# Side-chain replacements in a helical minibinder against a tail assembly chaperone

The starting design is a 67-residue minibinder whose two helices lie against a tail assembly chaperone from Caudoviricetes.

Target sequence: MKNLVGKRVEKSVDFVGDQVVIRKLSVSEVMEVQKLVAEHGGVKEGDDPSNPMALVRGVIRLGVNGADELTDEDFDTFPIDELNTLVSAVLAFSGIGEEAAKEAEGN

Starting binder sequence: SAELRRQLREVIRQMRETKRQIEEAKAEYIAAGGGDPVLYRRLIQLEAKYIFLAMRYLEVYQRLAQQ

Backbone model:
């Protein structure tokens, strides 16, 4: 089992007419997303997030190979609809999207 | 508990609705030529809300698993 430490579960997805590699978020990376939500999310459910782009960038930096090297300015050059699709793909691949939630509801 | 299961159902409902709103806003943004600043801001806000709800889902789910 120790020889598997650091291995990532990955797949390729379309992004801006090319391919990027996304990976399942690790336990520590999910905790980092929760921390980002606490820092940049709304005060309560239904409130607008205080820094919504920081949340989007943070999830992508954690879940997409090579994205941790991008500056905030680099991120701002991408179409927002492409960034939204990419965030959703990372969450779904990590078992966190609405499809996984529907399965949990059935229990 | 019944309360945690109710909370879980509500967060799942909100995630589905937020995802529907994202897909609708994406379609509108693309149809408008991909430069409408109002739709741009709405897409950012909706995606951040979806991330928030996803983390809320995990919190409630973990509490249920401890039952």
């Amino acid at each position: 089992m120790k020889n598997l430490v650091g291995k990532r579960v990955e797949k390729s997805v379309d992004f801006v007419g090319d391919q990027v590699v996304i990976r399942k978020l690790s336990v520590s990376e999910v905790m980092e997303v929760q921390k980002l939500v606490a820092e940049h999310g709304g005060v309560k459910e239904g409130d607008d997030p205080s820094n919504p782009m920081a949340l989007v960038r943070g999830v992508i930096r954690l879940g997409v190979n090579g994205a941790d090297e991008l500056t905030d300015e680099d991120f701002d050059t991408f179409p927002i609809d492409e960034l939204n699709t990419l965030v959703s793909a990372v969450l779904a691949f990590s078992g966190i999207g609405e499809e996984a939630a529907k399965e949990a509801e059935g229990n | 508990s019944a309360e945690l299961r109710r909370q879980l159902r509500e967060v799942i409902r909100q995630m589905r609705e937020t995802k529907r709103q994202i897909e609708e806003a994406k379609a509108e943004y693309i149809a408008a030529g991909g430069g409408d600043p109002v739709l741009y801001r709405r897409l950012i806000q909706l995606e951040a809300k979806y991330i928030f709800l996803a983390m809320r889902y995990l919190e409630v789910y973990q509490r249920l698993a401890q039952q």

Helix 2 of the binder runs across a largely nonpolar target surface that includes V33, V37, P52, L55, V56, I80 and V87. Helix 1 follows a more polar stretch, from target D81 and T85 to E98 and E105. All structures and binding effects described here are computed, and none is an experimental measurement.

Each mutant is built on the best design so far, the incumbent, and compared with it. Replacements always refer to the binder, and target residues are identified as such.

## 1. I12V/Y57F

I12V/Y57F is strongly favored by the calculation and becomes the incumbent. The smaller V12 keeps target A101 and E105 and adds K102, while F57 still rests on target A101 and A104. Removing the tyrosine hydroxyl plausibly suits this alanine-rich surface, although the two replacements cannot be credited separately. The gain comes despite binder R16 losing its salt bridge to target E105.

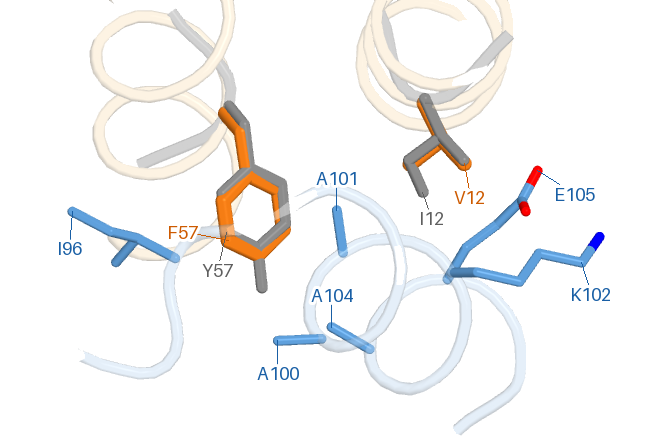
Y57F and I12V near target A101, K102, A104 and E105, with old side chains gray, new ones orange and target residues blue. Only one of the repeated predictions is pictured each time, with dashes for its possible hydrogen bonds; the text follows the consensus of the predictions, so the two can differ.

## 2. I44L/E47K/L58I

I44L/E47K/L58I ranks far lower, and the model cannot place it reliably. In the incumbent, E47 lies against target V56, N84 and V87 and hydrogen-bonds to S88, while I44 and L58 make nonpolar contacts. A long, positive lysine may fit poorly at 47, but without a dependable structure the cause remains open.

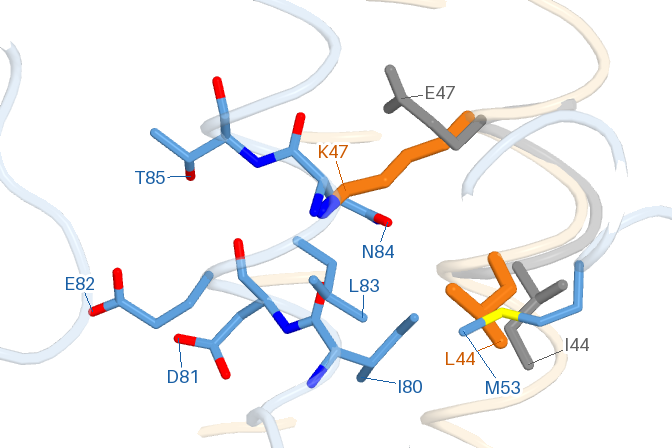
E47K and I44L laid onto the earlier design's pose, near target M53, I80 and N84.

## 3. I30M/L43P/L58P

Computed binding goes down sharply with I30M/L43P/L58P. M30 only grazes target D81, and P58 gives up target I96, although P43 retains the contacts with target I80 and N84. Proline lacks the backbone NH that a helix needs, so two of them probably strain helix 2.

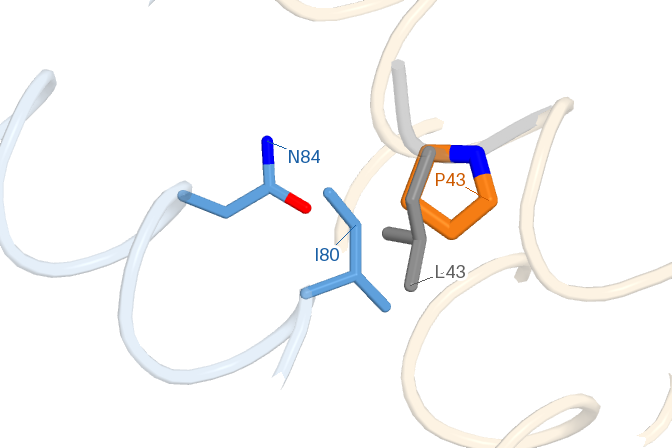
L43P beside target I80 and N84.

## 4. Q14E/M15L/I30V

Q14E/M15L/I30V is inferior by the score. E14 brings a negative charge close to target E45. L15 scarcely reaches target G97, E98 and A101, which methionine covered, and V30 recedes from target D81. Repulsion and looser packing may both contribute.

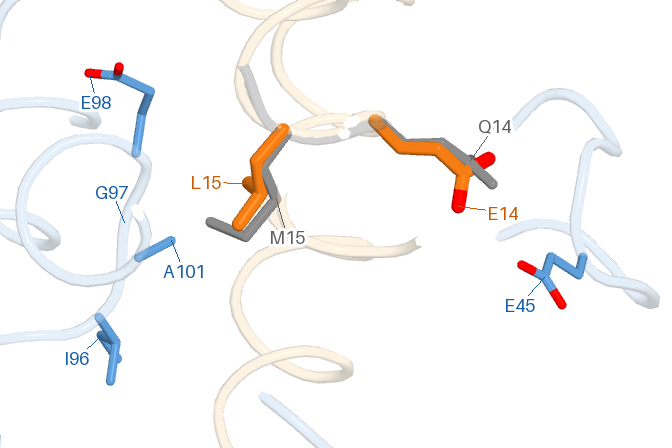
M15L and Q14E with target E45, G97, E98 and A101.

## 5. R16K/A54E

The calculation strongly disfavors R16K/A54E, which yields no trustworthy binding geometry. R16 lay along target E98 and K102, and A54 sat just within reach of target I96. Lysine preserves the charge at 16, so the likelier problem is a larger, charged glutamate in a nonpolar spot.

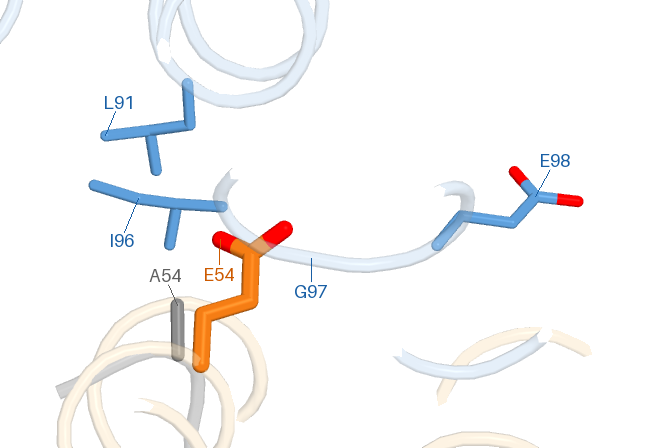
A54E near target L91, I96, G97 and E98.

## 6. E47Q/F52I/M55I

E47Q/F52I/M55I ranks higher and is carried forward. Q47 keeps the glutamate's contacts, including the hydrogen bond to target S88, without carrying a charge beside two valines. Where F52 touched only target V37, I52 also reaches G41, P49 and L55. I55 stays on target V33, Q34 and V37. The broader packing at 52 is the most visible change, but its share of the gain is unknown.

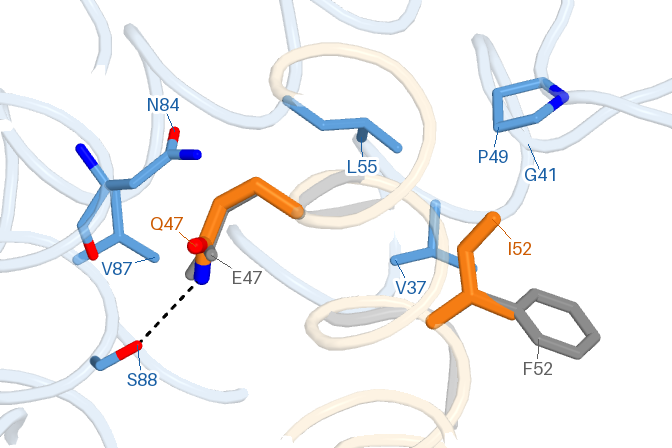
E47Q and F52I among target V37, G41, P49, L55, N84, V87 and S88.

## 7. K26V/I51L/E59M

K26V/I51L/E59M is far inferior by the score, and its placement on the target is uncertain. Valine cannot make the hydrogen bond that K26 gave target T85. I51 nestled among target L55, V56, V59 and V87, where even an isomer with different branching might fit badly. E59 had only a marginal contact with target Q34.

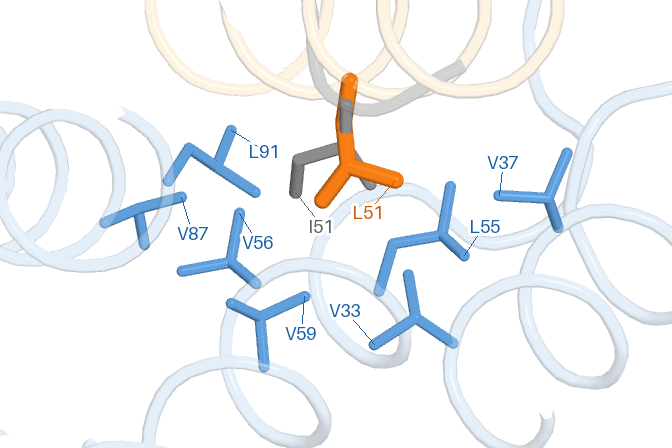
I51L facing target L55, V56, V59 and V87.

## 8. A48N/R56L

With A48N/R56L, computed binding falls steeply. A48 fitted against target P49, P52 and L55. N48 keeps L55 and hydrogen-bonds to the backbone of P52, but no longer packs against either proline. L56 forfeits the salt bridge to target E45. The new hydrogen bond apparently does not repay these losses.

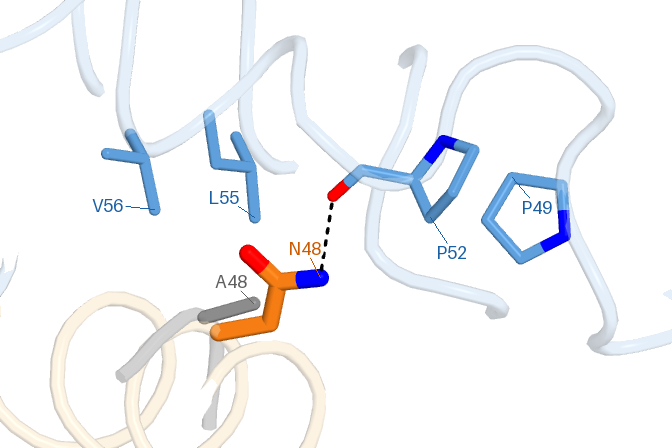
A48N next to target P49, P52 and L55.

## 9. R5K/L8I/V12I

R5K/L8I/V12I ranks lower. K5 drops a faint contact with target N107, I8 leaves target E105, and the restored I12 no longer touches target K102. Binder A54 and F57 also lose target I96, suggesting that these conservative changes slightly alter how this end of the binder sits.

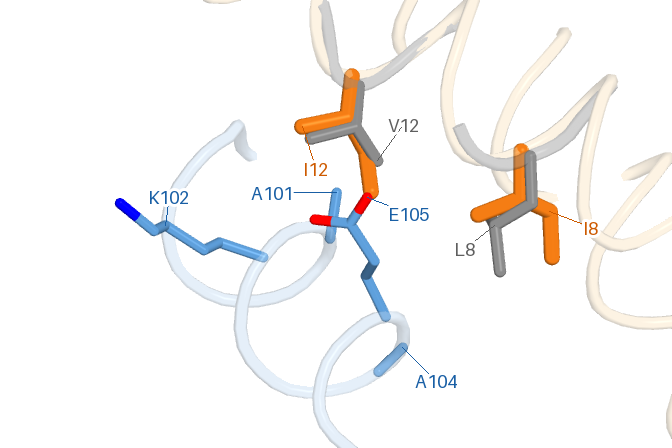
V12I and L8I along target A101, K102, A104 and E105.

## 10. L8A/I22S/I44G

L8A/I22S/I44G leaves computed binding about level, and the incumbent stays. A8 loses target E105, S22 loses a slight contact with target N84, and G44 only brushes the target P52, M53 and I80 that isoleucine covered. New salt bridges, from binder R16 to target E105 and binder K19 to target E98, may compensate. Large side chains are evidently not essential at these positions.

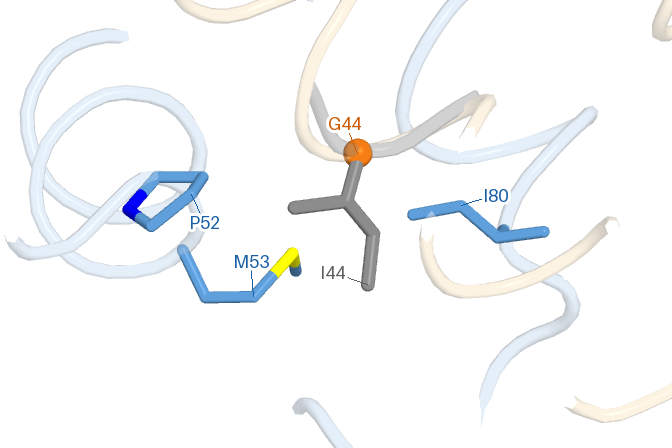
I44G opposite target P52, M53 and I80.

## 11. I30Y/I44F

I30Y/I44F is heavily disfavored by the calculation. Y30 adds a hydrogen bond to target D81, but neighboring binder Y29 loses its contact there. F44 keeps target M53 and I80 and trades P52 for V56. The contacts do not account for so large a drop, though the tolerance of glycine at 44 hints that extra bulk is harder to accommodate than a gap.

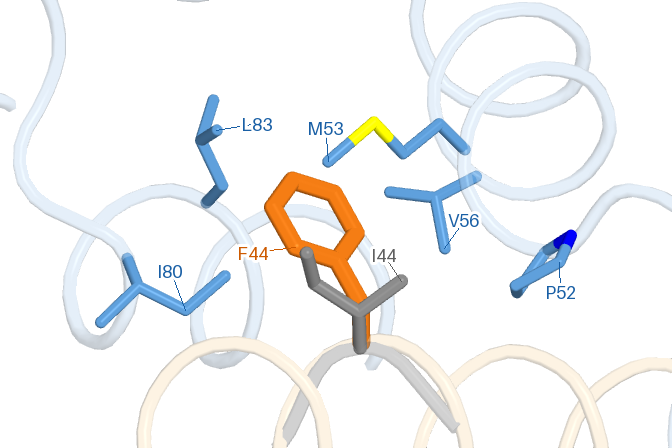
I44F against target P52, M53, V56 and I80.

## 12. Y40R/Q45M

Y40R/Q45M is superior by the score and becomes the incumbent. R40 lies on target I80, as the tyrosine did. Whereas Q45 hardly reached target P52, M45 spreads across D48, P49 and P52, and binder K49 gains a salt bridge to target D48. A flexible nonpolar chain is a plausible match for the two proline rings, although Q45M is not tested alone.

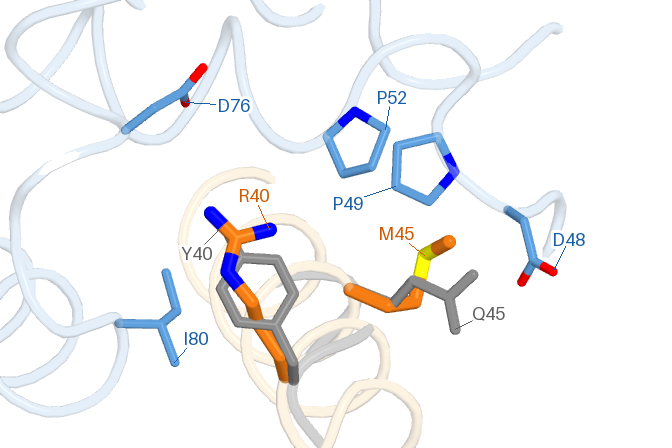
Q45M and Y40R with target D48, P49, P52, D76 and I80.

## 13. R40A/I55Y

Computed binding goes down markedly for R40A/I55Y. A40 is too short to cover target I80. Y55 gains a hydrogen bond to target Q34 but abandons V37, and binder L43 loses its backbone hydrogen bond to target N84. Nonpolar coverage appears to be worth more than the added polar contact.

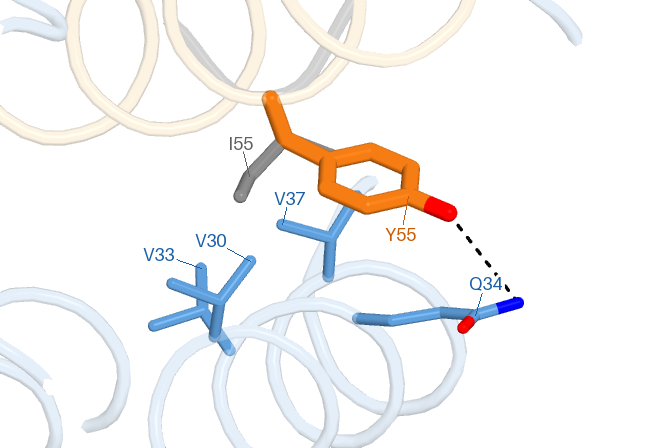
I55Y near target V30, V33, Q34 and V37.

## 14. M15N/R40L/I52L

M15N/R40L/I52L ranks far below the incumbent and has no reliable modelled arrangement. It replaces the methionine over target G97, E98 and A101 with a short polar group, alters the contact with target I80, and changes the branching that met target V37, G41, P49 and L55. Any of these could be responsible.

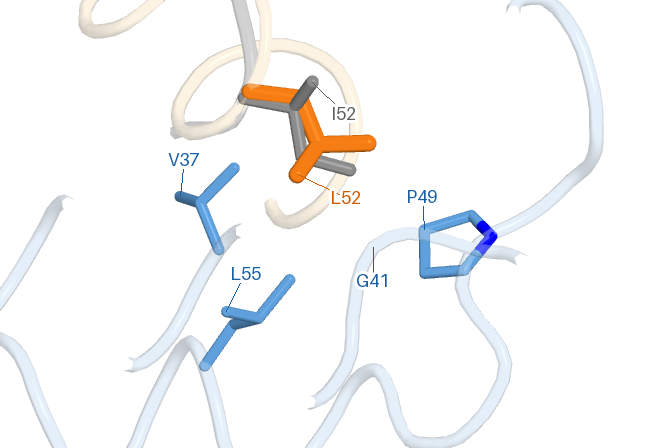
I52L among target V37, G41, P49 and L55.

## 15. Q47W/R56H/F57L

The calculation disfavors Q47W/R56H/F57L by a wide margin. W47 touches target N84, V87 and S88 but loses V56, perhaps because the ring is too bulky to sit as glutamine did. H56 makes no salt bridge to target E45. L57 keeps target A101 and picks up A100, but lets go of I96 and A104.

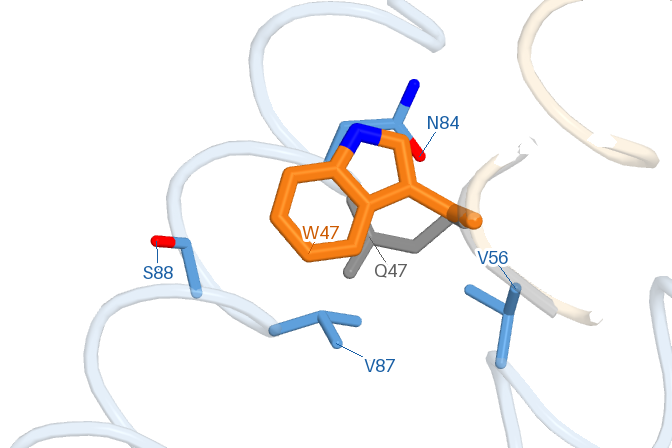
Q47W beside target V56, N84, V87 and S88.

## 16. R56Q/F57Y

R56Q/F57Y is inferior by the score. Neutral Q56 loses target E45, and Y57 touches only target A100 in place of I96, A101 and A104. Together with the earlier mutants, this suggests a preference for arginine at 56 and a ring without a hydroxyl at 57.

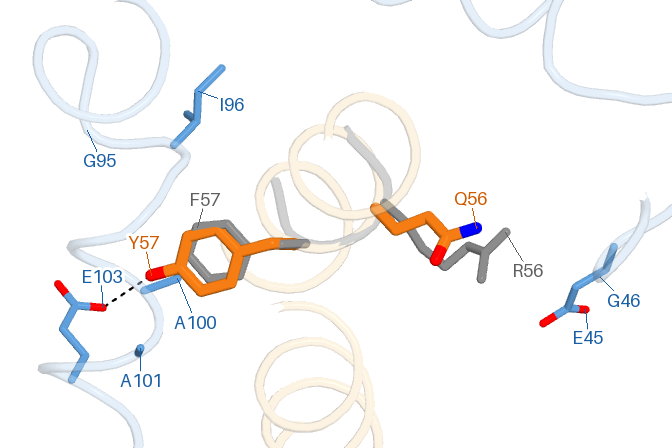
F57Y and R56Q with target E45, I96, A100 and A101.

## 17. K26I/I44S/Q47I

K26I/I44S/Q47I ranks much lower, and the binder shifts on the target. I26 meets target D81 but loses N84 and the hydrogen bond to T85. S44 retains only target M53, while I47 keeps the glutamine's packing partners and adds target I80. Since glycine was tolerated at 44, the loss of polar groups at 26 and 47 is the more likely cause.

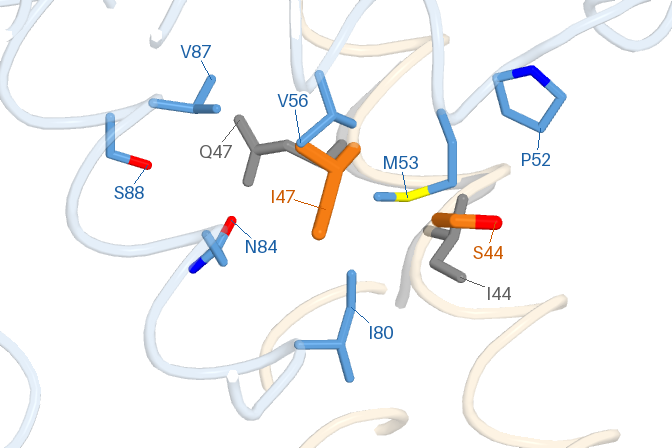
Q47I and I44S near target P52, M53, V56, I80, N84 and V87.

## 18. L43Y/L58F/E59V

L43Y/L58F/E59V brings a large decline in computed binding. Y43 moves from target I80 to D81 and loses the backbone hydrogen bond to N84. V59 cannot form the hydrogen bond that E59 made with target Q34. F58 packs more fully on target V30 and I96, but this seemingly fails to offset the losses.

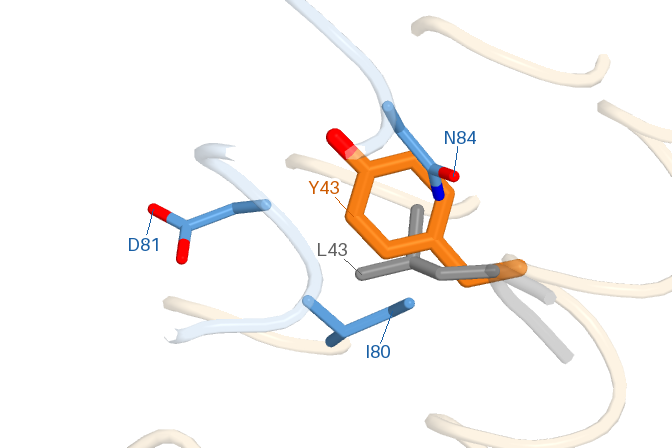
L43Y beside target I80, D81 and N84.

## The final design and the target's preferences

The best design is mutant 12, which carries I12V/Y40R/Q45M/E47Q/F52I/M55I/Y57F. It ranks far higher than the start, and its interface is predicted with confidence.

Final binder sequence: SAELRRQLREVVRQMRETKRQIEEAKAEYIAAGGGDPVLRRRLIMLQAKYIILAIRFLEVYQRLAQQ

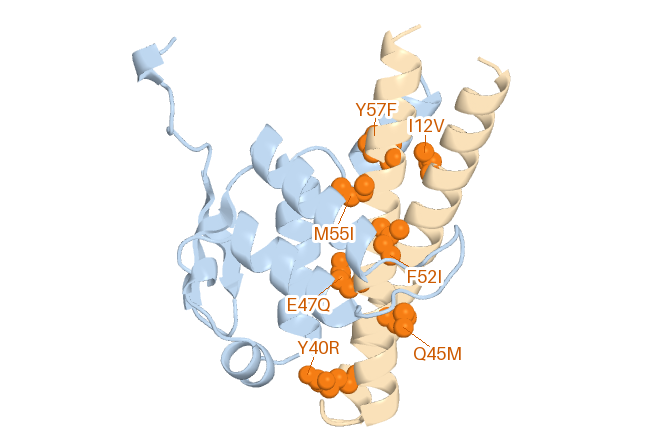
The final complex, with the target pale blue, the binder pale orange and side chains that differ from the start as orange spheres.

Because every mutant combines replacements, preferences at single positions are inferences. The predictions favor a closely fitted nonpolar face on helix 2. Binder I51, I52 and I55 cover target V33, V37, L55, V56, V59 and V87, while a small A48 and a flexible M45 meet target P49 and P52. Binder L43 and a long side chain at 40 cover target I80. Farther along, F57, V12 and M15 surround target A101, and Y50 lies on target L91 and hydrogen-bonds to the backbone of E98.

Around this face, the predictions favor a neutral, polar glutamine at binder position 47, K26 toward target T85 and E59 toward target Q34. They also favor positive residues at 49 and 56 to pair with target D48 and E45. Binder positions 8, 22 and 44 appear able to tolerate smaller side chains.

The calculations argue against helical prolines, acidic residues at binder positions 14 and 54, and bulky rings at 30, 43, 44, 47 and 55. Leucine should not be assumed to stand in for isoleucine, and a new hydrogen bond appears a poor exchange for established nonpolar packing.